The target was mgp4, GTPase activating protein homolog 4 from Dictyostelium discoideum, and the sequence used may represent a single domain of it. The binding site combined a loop with neighboring helices and presented a mixture of charged and nonpolar side chains to a nanobody. All structures and outcomes described here were computed rather than measured, so real binding may differ.

Target sequence: IPIEEIMFKQKSKFPNLDIPYILVLLVNLIKKLDNGMGMKTEGIFRIPGHTSEVNALKKLINEQGEYQFPPDLYSIHPIASLLKLWLREMPQPLIPNYVYDKSLECQSIEEFIVFFKFLPASNQKIITYLAGFLNELVQPDNVVTSKMNLDNVAMVFAPSFLRCDSQDMILANVDREKTLVKLIIEGYLKLS

Starting nanobody, numbered sequentially along the chain rather than by an antibody scheme: EVQLVESGGGLVQPGGSLRLSCAASGFTFDDWAMGWFRQAPGQEREFVAYITIDIGETDYSDSAKGRFTISRDNAKNTVYLQMNSLKPEDTGVYFCAAAREYYTRGDLYTYWGQGTQVTVSS

In the starting model, the nanobody's CDR1 residues F27 and W32 rested on target L171. In CDR2, Y50, T52 and E57 gathered around target P48, D54 formed a salt bridge with target R46, and D59 hydrogen-bonded to target T51. CDR3 reached across the helices, where its R100, E101 and R105 paired with target E177, K84 and E89, respectively. This design was the first incumbent, the best so far, and each round mutated the incumbent and compared the variant with it.

The first round combined I53F in CDR2 with T104H in CDR3, which likely disfavored complex formation. Binder I53 had made no steady contact, while T104 had packed against target T51. The variant could not be placed on the target with confidence, so its contacts could not be trusted. A histidine ring may have fitted poorly where the smaller threonine sat, but either mutation could have been responsible. The starting design remained the incumbent.

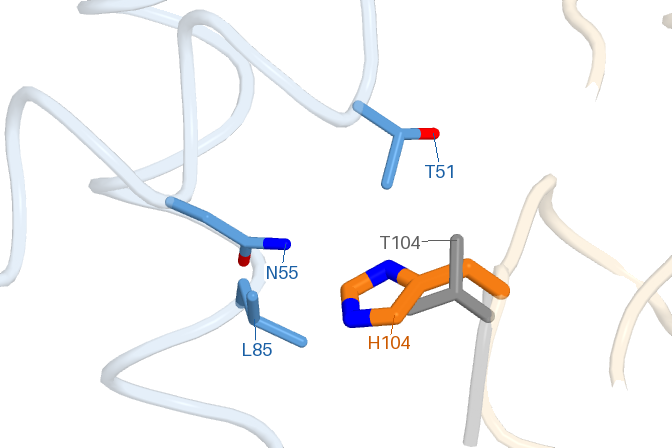
T104H is shown near target T51, N55 and L85, with the old side chain in gray, the new one in orange and target residues in blue. These views use one predicted model apiece and draw its polar contacts as dashes; only those that persist from model to model count as bonds in the text.

The next round paired I53W with I55S in CDR2, and for binding to the target they were predicted to be beneficial. Where isoleucine had lacked a steady partner, W53 packed against target R46, and binder E101 also gained contact with target P159. A broad indole ring suits an arginine neighbor because it can lie along the aliphatic stem or face the charged tip. Position 55 made no steady contact before or after, which pointed to tryptophan as the likelier contributor without isolating it. Both mutations were carried forward.

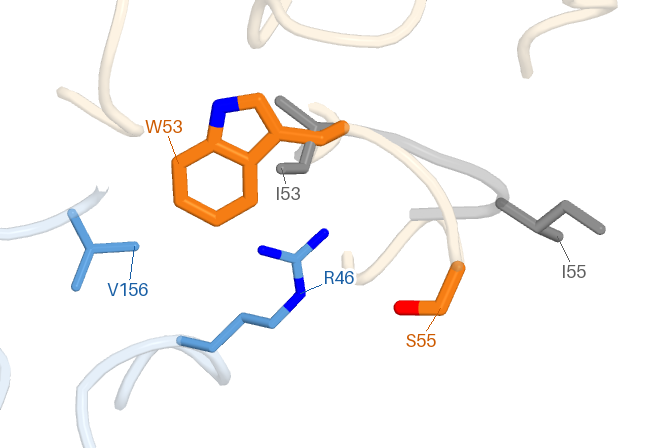
I53W and I55S are shown with target R46 and V156.

The CDR3 variant D107V, assessed against the target, showed a large loss in predicted affinity. Binder D107 had no lasting contact with the target, yet with valine there the complex had no reliable arrangement. Direct contacts did not explain this result, although the aspartate may have helped to shape CDR3. The incumbent kept D107.

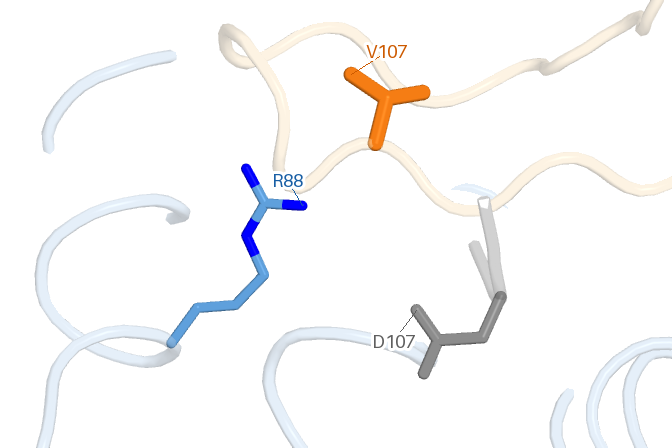
D107V is shown near target R46's fellow arginine R88, with the old binder laid onto the new pose.

Binding-wise, the Y103R variant was predicted to be severely impaired. In the incumbent, this CDR3 tyrosine lay against target L85 and R88, whereas the variant's position on the target was uncertain. Arginine removed an aromatic surface and introduced a positive charge at a position facing another arginine, either of which could have hurt. The mutation was discarded.

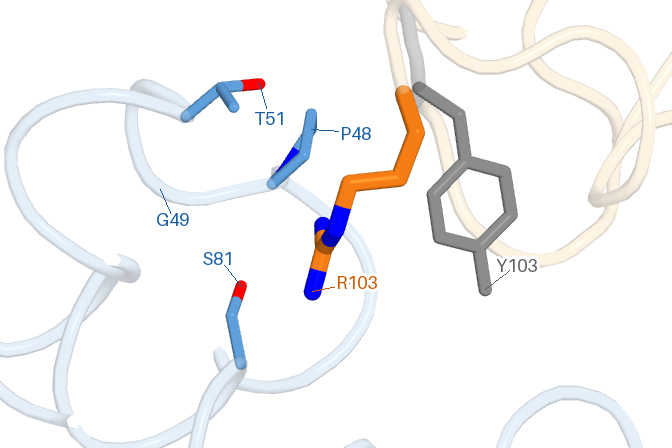
Y103R is shown with target P48, G49, T51 and S81, with the old binder superimposed on the new pose.

F27L in CDR1 and L108W in CDR3 came together, and likely disfavored complex formation by a wide margin. Binder F27 had touched target L171 and binder L108 had touched target R88, but no dependable model of the new complex emerged. Leucine might have offered too little surface at the first site, or tryptophan too much bulk at the second. The round could not separate these possibilities, and neither mutation was kept.

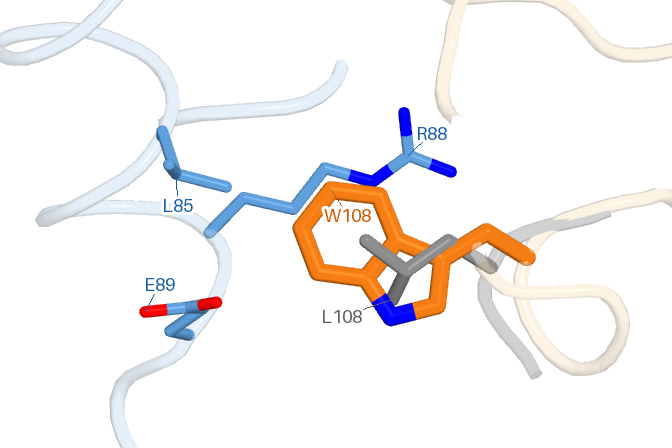
L108W is shown beside target L85, R88 and E89.

For binding to the target, W53I with D107E was predicted to be strongly detrimental. The first mutation removed the CDR2 ring that lay on target R46, and the second lengthened a CDR3 side chain that had no steady target partner. How the variant would sit on the target was unclear. Losing the ring was a plausible cost, and position 107 may have needed aspartate's short reach as well as its charge, but the two effects were confounded. The incumbent stood.

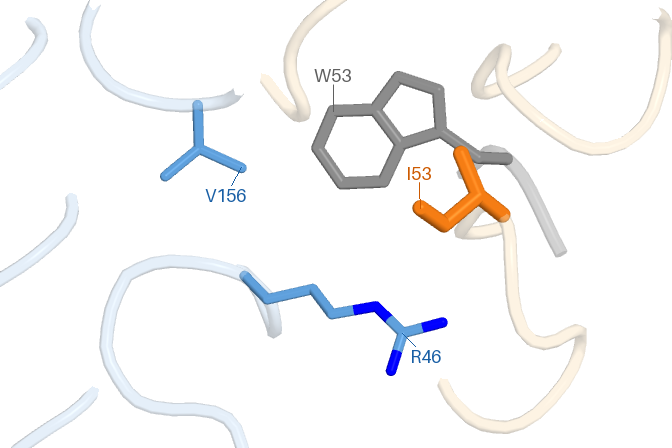
W53I is shown with target R46 and V156.

The variant carrying T104S and L108K, both in CDR3, showed a large drop in computed affinity. Binder T104 and L108 had rested on target T51 and R88, respectively, and the variant gave no trustworthy contacts to compare. Serine lacks threonine's methyl group, while lysine would bring a positive charge close to R88. Lost packing or repulsion could therefore have contributed, and both mutations were dropped.

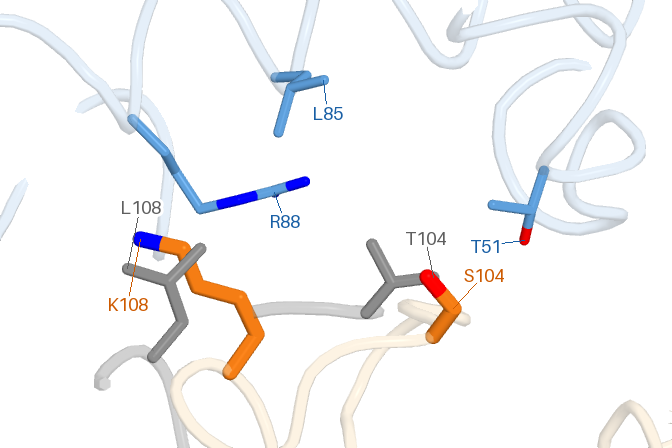
L108K and T104S are shown with target T51, L85 and R88.

Another CDR3 pair, L108F with T110D, gave a variant whose modelled binding was improved. F108 kept the contact with target R88 and extended it to E89. D110 packed on target I170, as threonine had, and added a backbone hydrogen bond to target Q167. Elsewhere, binder Y103 lost its packing on target L85 and binder R105 its packing on target E89. The flat phenyl ring may have covered the stems of the charged helix residues better than leucine, and the hydrogen bond may have steadied the end of CDR3. Neither could be credited alone, and both entered the incumbent.

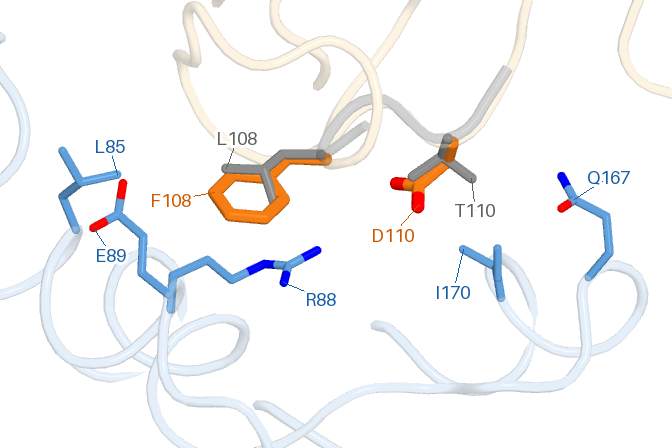
L108F and T110D are shown with target L85, R88, E89, Q167 and I170.

Y50E, in CDR2, likely disfavored complex formation to a large degree. Binder Y50 had lain against target P48, and with glutamate in its place the nanobody found no convincing fit. Aromatic rings pack well on proline, whereas a carboxylate is costly to remove from water and probably gained little from that nonpolar surface. Tyrosine was retained.

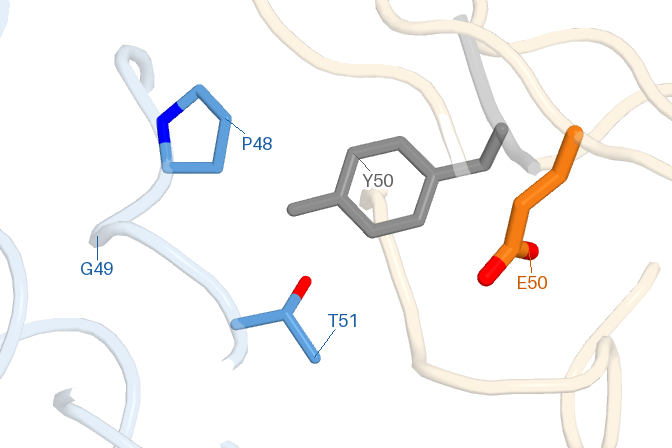
Y50E is shown next to target P48, G49 and T51.

For binding to the target, Y111R at the end of CDR3 was expected to be highly detrimental. The incumbent's tyrosine packed against target Q167 and L171, which the arginine only grazed. Contacts also shifted farther away: binder T52 and E57 lost their packing on target P48, although binder V2 and W32 picked up target L171 and V174, respectively. The ring seemed to provide support that a flexible, charged side chain could not, and new contacts elsewhere did not compensate. The incumbent was unchanged.

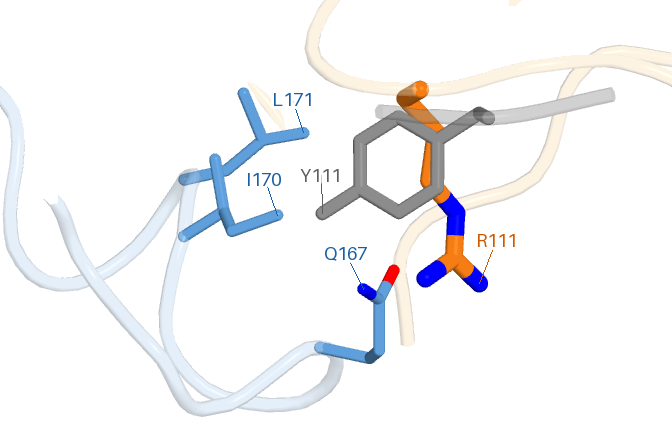
Y111R is shown with target Q167, I170 and L171.

Variant R100D, assessed against the target, showed a steep loss in predicted affinity. This CDR3 arginine had packed on target V174 and formed a salt bridge with target E177, while the variant could not be positioned reliably. Aspartate was probably too short to replace the packing, and it would have set one negative charge against another. R100 stayed.

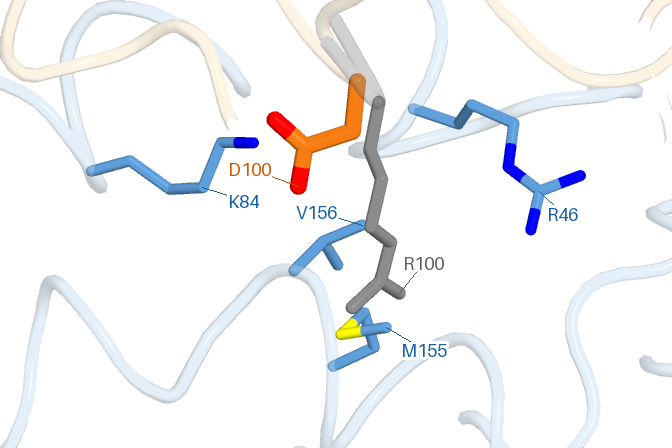
R100D is shown with target R46, K84, M155 and V156, with the old binder overlaid on the new pose.

Binding-wise, the F108Y variant was modelled as impaired. The CDR3 ring still lay on target R88 and E89, but binder R105 lost its salt bridge to E89. Among other shifts, binder Y111 lost target L171 and binder W53 gained target V156. The added hydroxyl may have disturbed the charged groups around E89, showing why a mutation's neighbors deserve inspection even when its own partners stay the same. The incumbent kept phenylalanine.

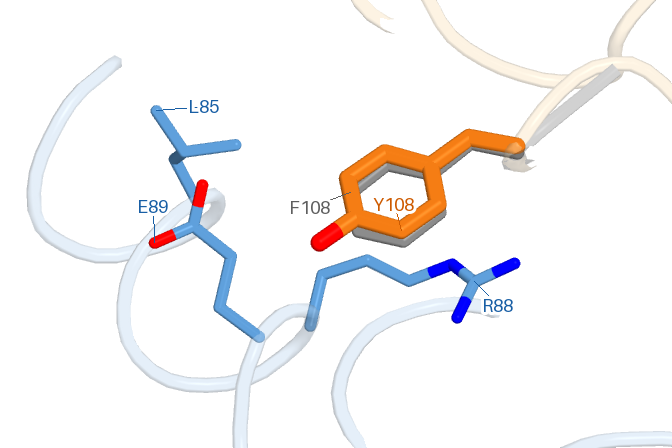
F108Y is shown beside target L85, R88 and E89.

E101D, in CDR3, likely favored complex formation. Aspartate preserved the salt bridge with target K84 but gave up glutamate's contact with target P159. New packing appeared between binder Y102 and target S81, binder W53 and target V156, and framework V2 and target L171, while binder D59 lost packing on target H50 and T51. The shorter acid may have let the surrounding residues settle more closely while maintaining the charge pair. This variant became the incumbent.

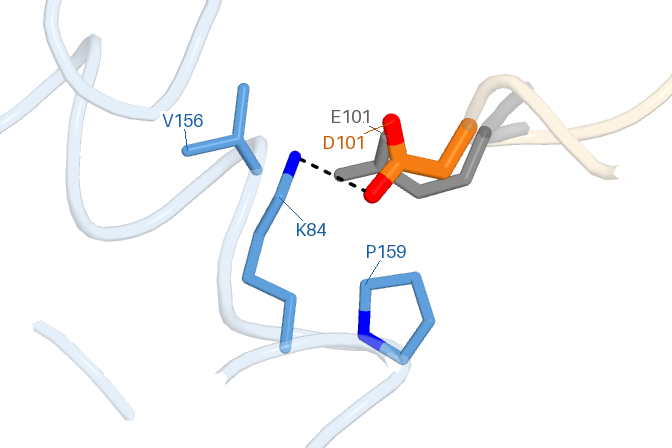
E101D is shown with target K84, V156 and P159.

For binding to the target, Y50R was predicted to be roughly neutral. Arginine packed on target P48 as the CDR2 tyrosine had. Gains elsewhere included a hydrogen bond from binder Y103 to target R88, but binder V2, W32 and Y111 all lost contact with target L171. Unlike glutamate, arginine has a long stem and a broad, flat tip, which may have substituted for the ring. With no clear advantage, the mutation was not adopted.

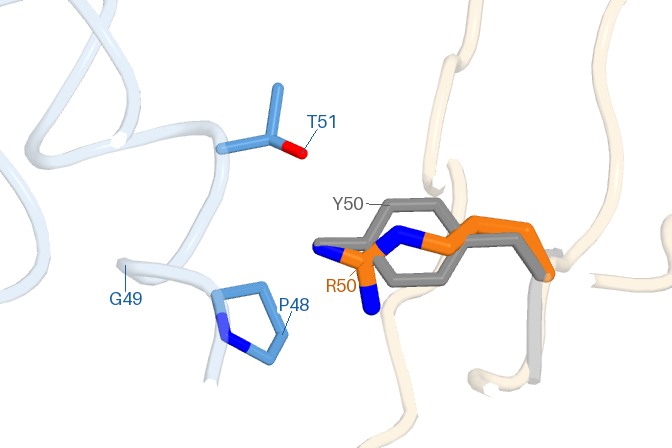
Y50R is shown next to target P48, G49 and T51.

The best design overall carried I53W, I55S, E101D, L108F and T110D. It ranked far above the start in predicted binding, and its interface was modelled with confidence.

Final nanobody: EVQLVESGGGLVQPGGSLRLSCAASGFTFDDWAMGWFRQAPGQEREFVAYITWDSGETDYSDSAKGRFTISRDNAKNTVYLQMNSLKPEDTGVYFCAAARDYYTRGDFYDYWGQGTQVTVSS

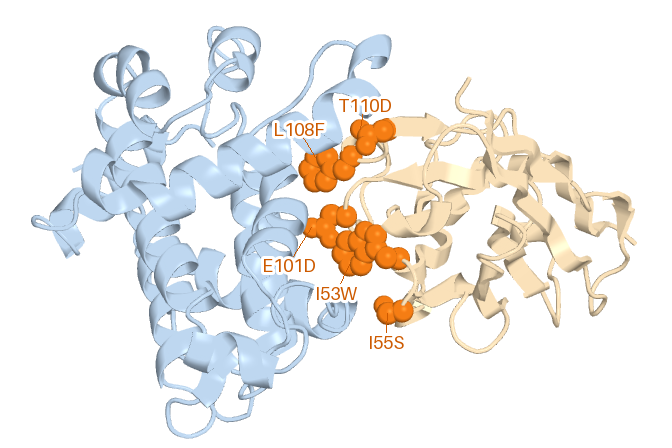
The whole final complex is shown with the target in pale blue, the binder in pale orange and the side chains that differ from the start as orange spheres.

Taken together, the predictions favored a binder that matched the target's charges and surrounded those pairs with aromatic packing. In CDR3, that meant R100 facing target E177 and a short acid, D101, facing target K84. The salt bridges from binder D54 to target R46 and binder R105 to target E89 were also present, though neither binder residue was mutated. The favored packing placed tyrosine or arginine at binder position 50 on target P48, and Y111 on target I170 and L171. It also included W53 on target R46 and V156, F108 on target R88 and E89, and D110 by target Q167, each of which arrived in a paired change.

The predictions argued against an acid at binder position 50 or 100, arginine in place of Y103 or Y111, a hydroxyl on the ring at 108, and valine at 107, even though D107 had no steady target contact. With less certainty, because the mutations came in pairs, they also favored keeping binder F27 and T104 and avoiding lysine or tryptophan at 108.